Substitutions in an antibody Fv against a bacterial acylphosphatase

The starting design is an antibody Fv that sits across a helix of a bacterial acylphosphatase, with its light chain reaching a neighbouring strand. All structures and outcomes here are computed, and none is measured.

Target: MNEHNIHRLHVHVEGMVQGVGFRYFVLRSAQKLGLTGWVRNRYDGRVEVMAEGTLTSLNRLLQELRRGPQSSEVWNVDYQFEDARGDFERFSVLSTG

Starting design: VH: QVQLQESGPGLVKPSETLSLTCTVSGFSLKYFDAHWVRQAPGKGLEWLGVIDSNGTTLYNTPFTSRLTISVDTSKNQFSLKLSSVTAADTAVYYCARDIFSPDEHWGQGTLVTVSS VL: EIVLTQSPDFQSVTPKEKVTITCRASQSVSSFLHWYQQKPDQSPKLLIKHASKLVSGIPSRFSGSGSGTDFTLTINSLEAEDAATYYCQQWSGGTLTFGQGTKLEIK

Folding the sequences together gives this model.
Amino acid sequence: MNEHNIHRLHVHVEGMVQGVGFRYFVLRSAQKLGLTGWVRNRYDGRVEVMAEGTLTSLNRLLQELRRGPQSSEVWNVDYQFEDARGDFERFSVLSTG
Amino acid sequence: QVQLQESGPGLVKPSETLSLTCTVSGFSLKYFDAHWVRQAPGKGLEWLGVIDSNGTTLYNTPFTSRLTISVDTSKNQFSLKLSSVTAADTAVYYCARDIFSPDEHWGQGTLVTVSS
Amino acid sequence: EIVLTQSPDFQSVTPKEKVTITCRASQSVSSFLHWYQQKPDQSPKLLIKHASKLVSGIPSRFSGSGSGTDFTLTINSLEAEDAATYYCQQWSGGTLTFGQGTKLEIK
């Protein structure tokens, strides 16, 4: 895959975000946006996302994460942009860590 | 050599739709984000929106109801439509690629005046 | 939306002086804050990315610092050609925003 102009976004979402369909919401959003990476629950109650793609699609994902699915309540979104490594072939849900 | 060139009418009547095309050469829109930015006379830069090669758009909040950005990768063109214009939409309009990168390139800009 | 507020709006400066321009973000942008120069009748030009990384080809008299919400652009020995308007810019919260601009004129 040509990785020209792709970036990496690493996010931790705080709030009422577990047990509310958040991971599925993220998976669906990432698939629509053509992003690769993963999402998982954290043992501390946060949701963690790692995504790669265009900066436009990553920023759209950030907007979706700040909103969340209808049954969630997002209090804070901590994020960092990085250079992409091209490590992911698809977007997956990972086990809790 | 990378070039972006804005084109379209320089005068638009109030309440009508402002329509601009950016024609690019020296690169393919399949690989770059395409932005529109404007600057009212004597004022600062205002980002309007962006479209990527997947067709994903982001629009600046004040423009979400009036703005459409589209891309035709086969023609190496992308476009702007801003509906229901007023005098407040008078500005120099720039197209640009990759605003977030050292490889960014901007068009020269085209002045659009909204006047009766 | 993340609002970027620059200071000052305008400054008249003497060549060889040190110039400092600040940018305050309404919420943290980490280090993802960039600086642009726009000379009269020209398109904007990227000077510094990621708060402090000088873009290739930009004179070393330009530097940037800061993280979180408070950022500074410094011109260490102003040259006549540096007369321009300077903008900070971020794109890390969904919408891309510019500061309102700082116009520098040479005395």

Numbering is sequential along each chain, not by an antibody scheme. Binder residues are marked VH or VL, and unmarked residues belong to the target. VH D33 and VH D52 hydrogen-bond around the start of the helix, T54 to S57, while VL W91 lies against L55, T56 and N59. VL F32 and VL S92 cover the strand from Y79 to F81. Each variant is made from, and compared with, the best design so far, called the template.

VL W91Y changes the CDR-L3 tryptophan resting on L55, T56 and N59. The prediction flags a large affinity loss, and the template stays. No reliable pose emerges, though the smaller ring may cover too little of the helix.

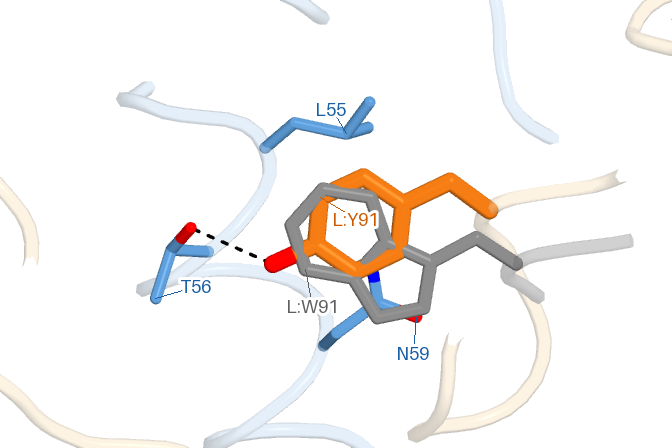
VL W91Y beside L55, T56 and N59, with the old side chain gray, the new one orange and target residues blue. In every panel, a dashed line is a polar contact in that particular model; the text goes by what most predictions agree on, which may be fewer bonds.

VL W91K puts lysine in place of the same ring on L55, T56 and N59. Carrying it, the design is predicted to bind far more weakly than the template. Its placement is uncertain, but a flexible, charged chain is plausibly a poor substitute for a broad aromatic face.

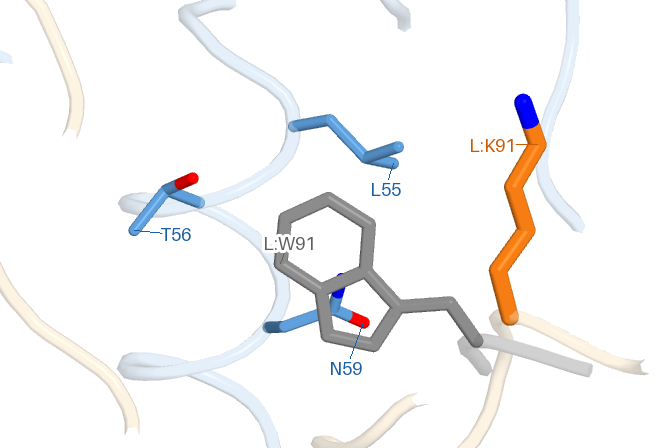
VL W91K with target L55, T56 and N59.

VL G93L adds a side chain to a glycine whose backbone hydrogen-bonds to R66. This variant underperforms the template in predicted binding. The complex cannot be modelled with confidence; leucine may crowd the interface or restrict the bend of CDR-L3.

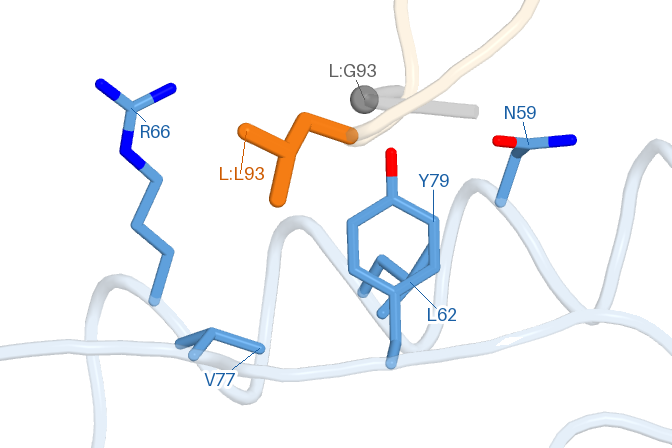
VL G93L with target N59, L62, R66, V77 and Y79.

VL F32I replaces the CDR-L1 ring lying on Q80 and F81. Its expected effect is to reduce binding relative to the template. There is no dependable pose to inspect, so a poor fit of the branched side chain against the strand is only a guess.

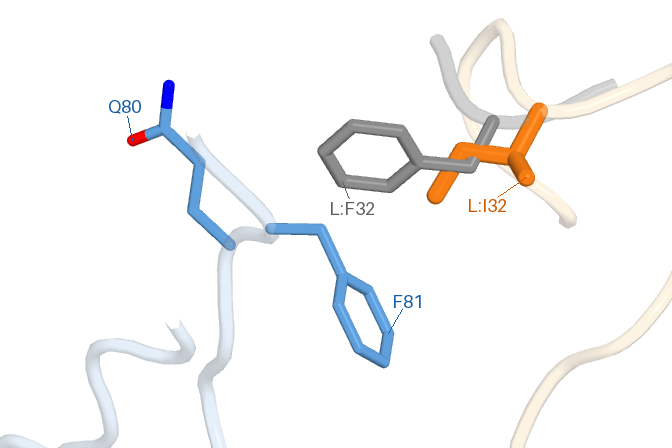
VL F32I with target Q80 and F81.

VH T56I alters a CDR-H2 threonine that rests against the target's T56. The prediction flags an affinity gain, and this variant becomes the template. Isoleucine keeps that contact and reaches L33, while VH D98 gains a hydrogen bond to N5. Either addition could help in this setting.

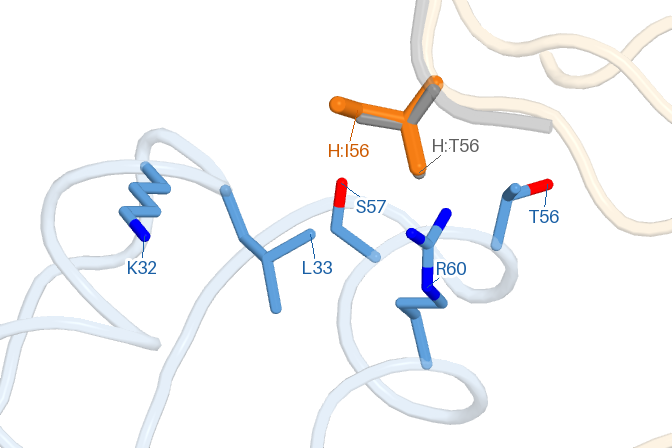
VH T56I with target K32, L33, T56, S57 and R60.

VH L58I reshapes a nearby side chain lying along target T56, N59 and R60. With it, the design is predicted to bind more strongly than the template, and the substitution is kept. Isoleucine touches the same residues, and the VL V29 backbone gains a hydrogen bond to Y79, suggesting a subtle reseating of the Fv.

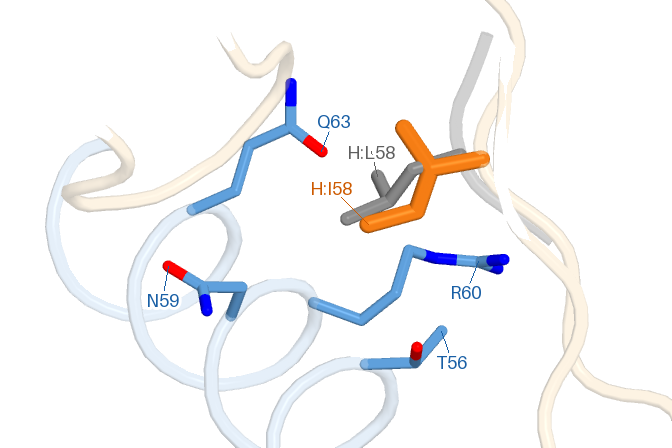
VH L58I with target T56, N59, R60 and Q63.

VL G94K replaces a glycine that shares a backbone-to-backbone hydrogen bond with N59. This variant falls far short of the template in computed binding. Lysine only grazes Q63, and both the N59 bond and the bond from VL V29 to Y79 disappear. Close approach to the helix probably depends on glycine here.

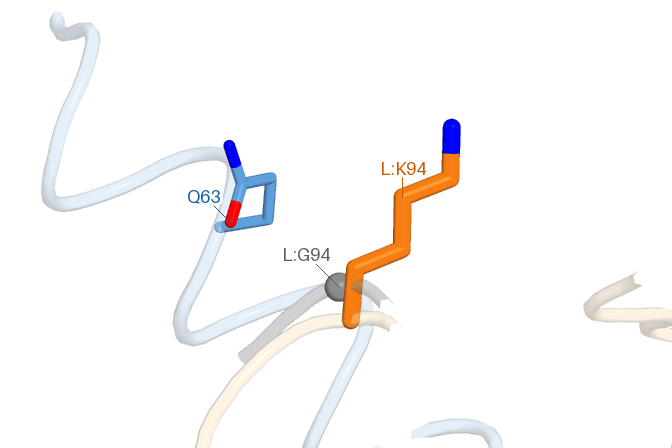
VL G94K with target Q63.

VL F32S removes the ring that now spans Y79, Q80 and F81. What this does to predicted binding is essentially nothing, so the template stays. Serine hardly reaches Y79 and F81, but VL S30 bonds to the Y79 backbone and VH Y31 meets E3, which may compensate.

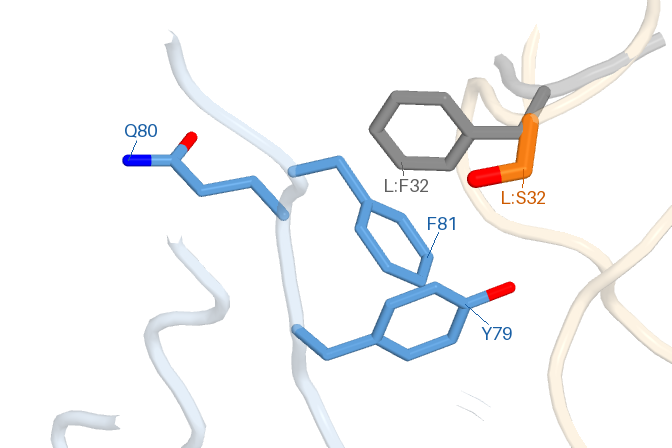
VL F32S with target Y79, Q80 and F81.

VH L29G strips the side chain from a CDR-H1 residue with no lasting target contact. The prediction flags a large affinity gain, making this the new template. Glycine has no lasting contact either, but VH Y31 now leans on I6 and VH D33 bonds to the L55 backbone. The benefit seems indirect, perhaps from letting the loop settle differently.

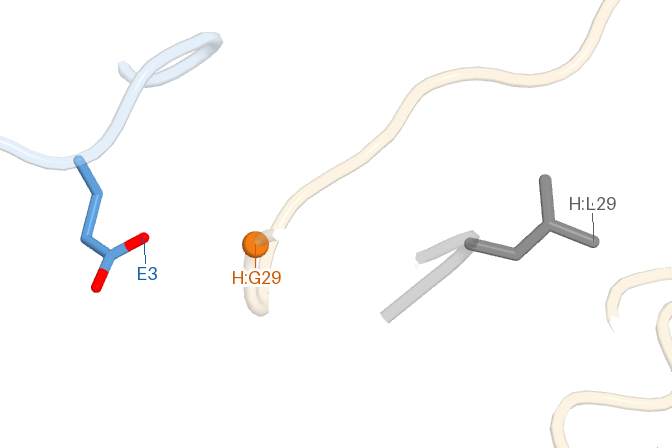
VH L29G near target E3, with the old binder laid onto the new pose.

VL W91H puts a smaller, more polar ring where tryptophan covers L55, T56 and N59. Carrying it, the design is expected to be a much weaker binder than the template. Histidine retains only L55. Although VH D52 gains a bond to the S57 backbone, VL contacts with Y79 and R66 are lost, suggesting that tryptophan also positions its neighbours.

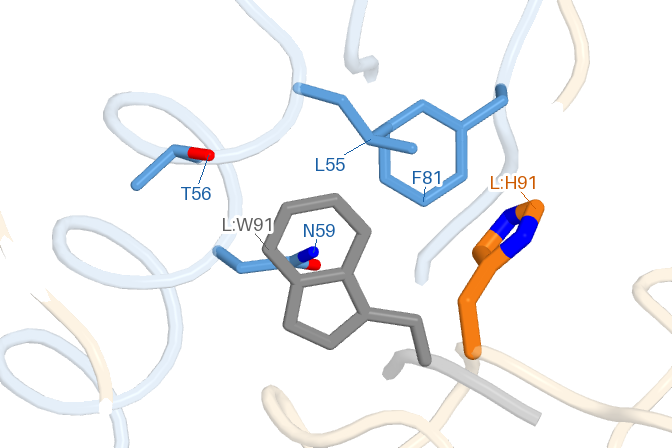
VL W91H with target L55, T56, N59 and F81.

VH D33E lengthens the aspartate that hydrogen-bonds to N5, T56 and the backbone of L55 and T56. This variant greatly underperforms the template in modelled binding. Glutamate keeps the helix bonds but loses N5, the adjacent loop backbone picks up N2 and N5, and VL V29 releases Y79. The extra length may displace the Fv.

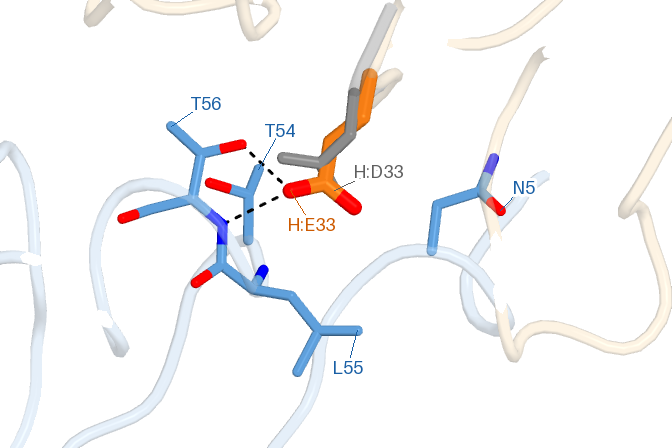
VH D33E with target N5, T54, L55 and T56.

VH S53Y enlarges a CDR-H2 serine that just brushes T54. The computed effect on binding is negligible, and serine stays. Tyrosine lies against T54, and VH Y31 and VH S101 gain contacts with N5, but VH D33 loses its bond to the L55 backbone. These changes may cancel.

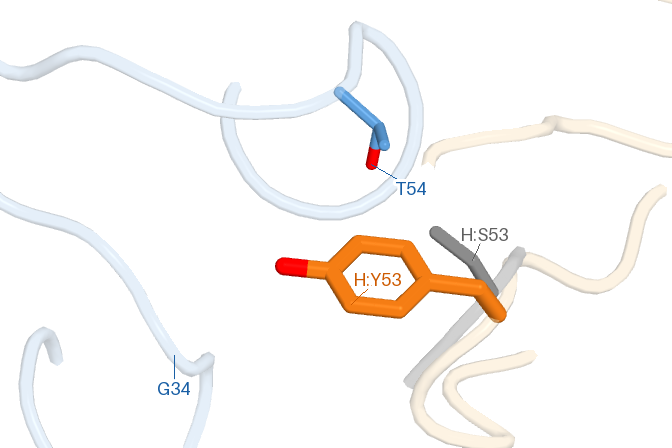
VH S53Y with target G34 and T54.

VL S28T adds a methyl group to a CDR-L1 serine in glancing contact with Y79. The prediction flags no real affinity change, so the template stands. Threonine is just as peripheral, which probably explains the indifference.

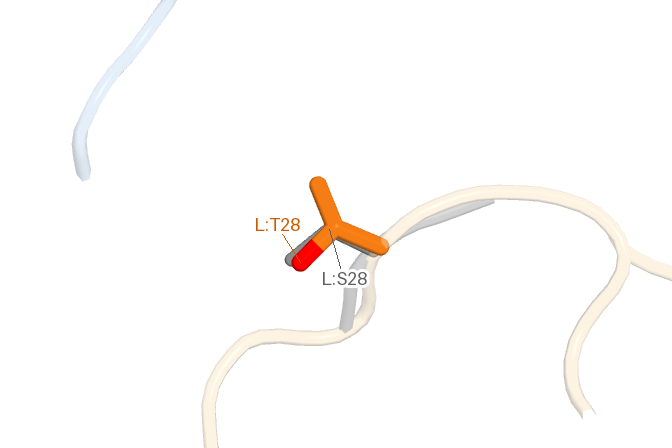
VL S28T, with no target residue close enough to draw.

VL H50I replaces a CDR-L2 histidine that skims F81. With it, the design is predicted to bind much like the template, which is retained. Isoleucine makes no persistent contact, while VH Y31 gains one with N5. The histidine's touch on F81 apparently contributes little.

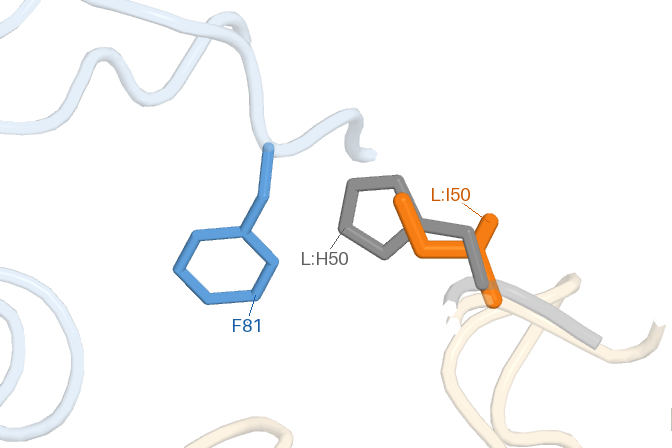
VL H50I with target F81.

VH F32D puts a charge in place of a CDR-H1 ring that scarcely meets N5 and T54. This variant trails the template by a wide margin in predicted binding. The new aspartate bonds to N5, and VH I58 and VL G94 gain contacts with N59. However, VH D33 loses N5, and VL backbone bonds to Y79 and R66 break. The phenylalanine may serve to support the loop.

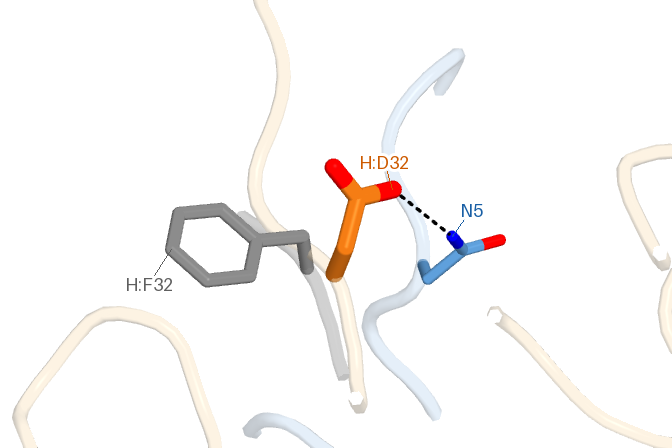
VH F32D with target N5.

VH D33Y swaps the carboxylate bridging N5, L55 and T56 for a bulky ring. Its expected effect is to reduce binding sharply from the template's level. Tyrosine contacts N5, T54 and L55, and the loop backbone gains bonds to N2 and N5. Yet its own bonds to T56 vanish, along with contacts from VH V50, VH D98 and VL V29. The helix start seems to suit a short acidic group.

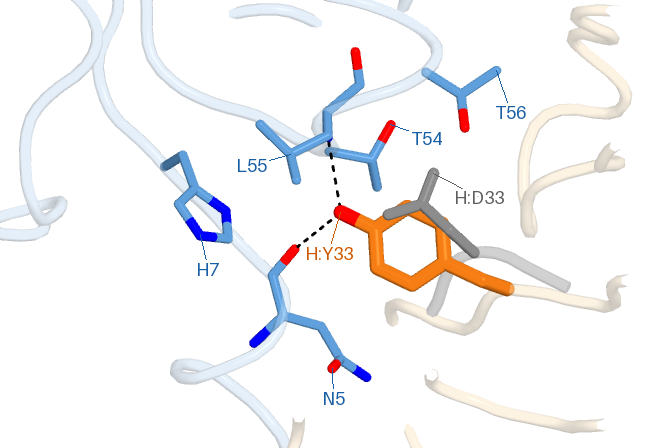
VH D33Y with target N5, H7, T54, L55 and T56.

VH I56T restores threonine where isoleucine now touches target L33, T56 and R60. The prediction flags essentially unchanged affinity, and isoleucine stays. Threonine keeps the L33 and T56 contacts and bonds to S57, while VH N54 bonds to the K32 backbone. In this template, polar contacts may make up for the lost packing.

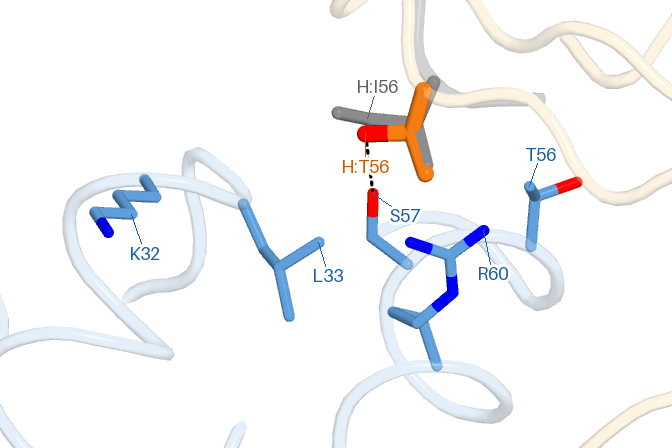
VH I56T with target K32, L33, T56, S57 and R60.

VH I56P replaces the same isoleucine, on L33, T56 and R60, with proline. Carrying it, the design is predicted to bind far more weakly than the template. Proline touches only L33. Despite added helix packing by VH D33 and VH I58, bonds to N5 and Y79 are lost, possibly because the rigid backbone distorts CDR-H2.

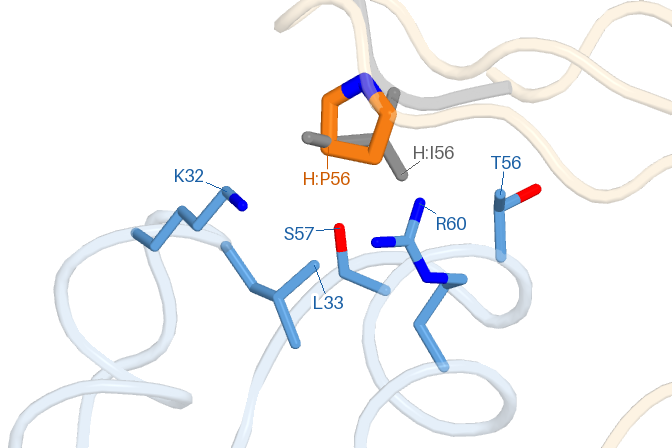
VH I56P with target K32, L33, T56, S57 and R60.

The best design overall carries VH L29G + VH T56I + VH L58I. It is predicted to bind far better than the start, with a confidently modelled interface.

Final design: VH: QVQLQESGPGLVKPSETLSLTCTVSGFSGKYFDAHWVRQAPGKGLEWLGVIDSNGITIYNTPFTSRLTISVDTSKNQFSLKLSSVTAADTAVYYCARDIFSPDEHWGQGTLVTVSS VL: EIVLTQSPDFQSVTPKEKVTITCRASQSVSSFLHWYQQKPDQSPKLLIKHASKLVSGIPSRFSGSGSGTDFTLTINSLEAEDAATYYCQQWSGGTLTFGQGTKLEIK

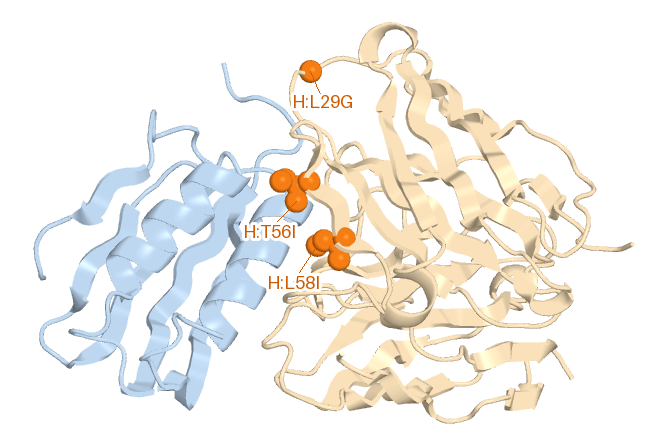
The final complex, with the target pale blue, the binder pale orange and side chains that differ from the start as orange spheres.

The predictions favor a binder that grips the helix around T56. That means a short carboxylate at VH 33, accompanied by the unvaried VH D52, and a broad tryptophan at VL 91. Isoleucine is preferred to leucine at VH 58, while either branched residue, isoleucine or threonine, serves at VH 56 in the final setting. Loop shape appears to matter too, with glycine favored at VH 29, VL 93 and VL 94, and phenylalanine over aspartate at VH 32.

The substitutions tried at VH 53, VL 28 and VL 50 make little predicted difference, and VL 32 accepts serine, though isoleucine fares worse in the starting design. The predictions argue against longer side chains at VH 33, smaller rings or lysine at VL 91, bulk on the CDR-L3 glycines and proline at VH 56, even where these create new contacts.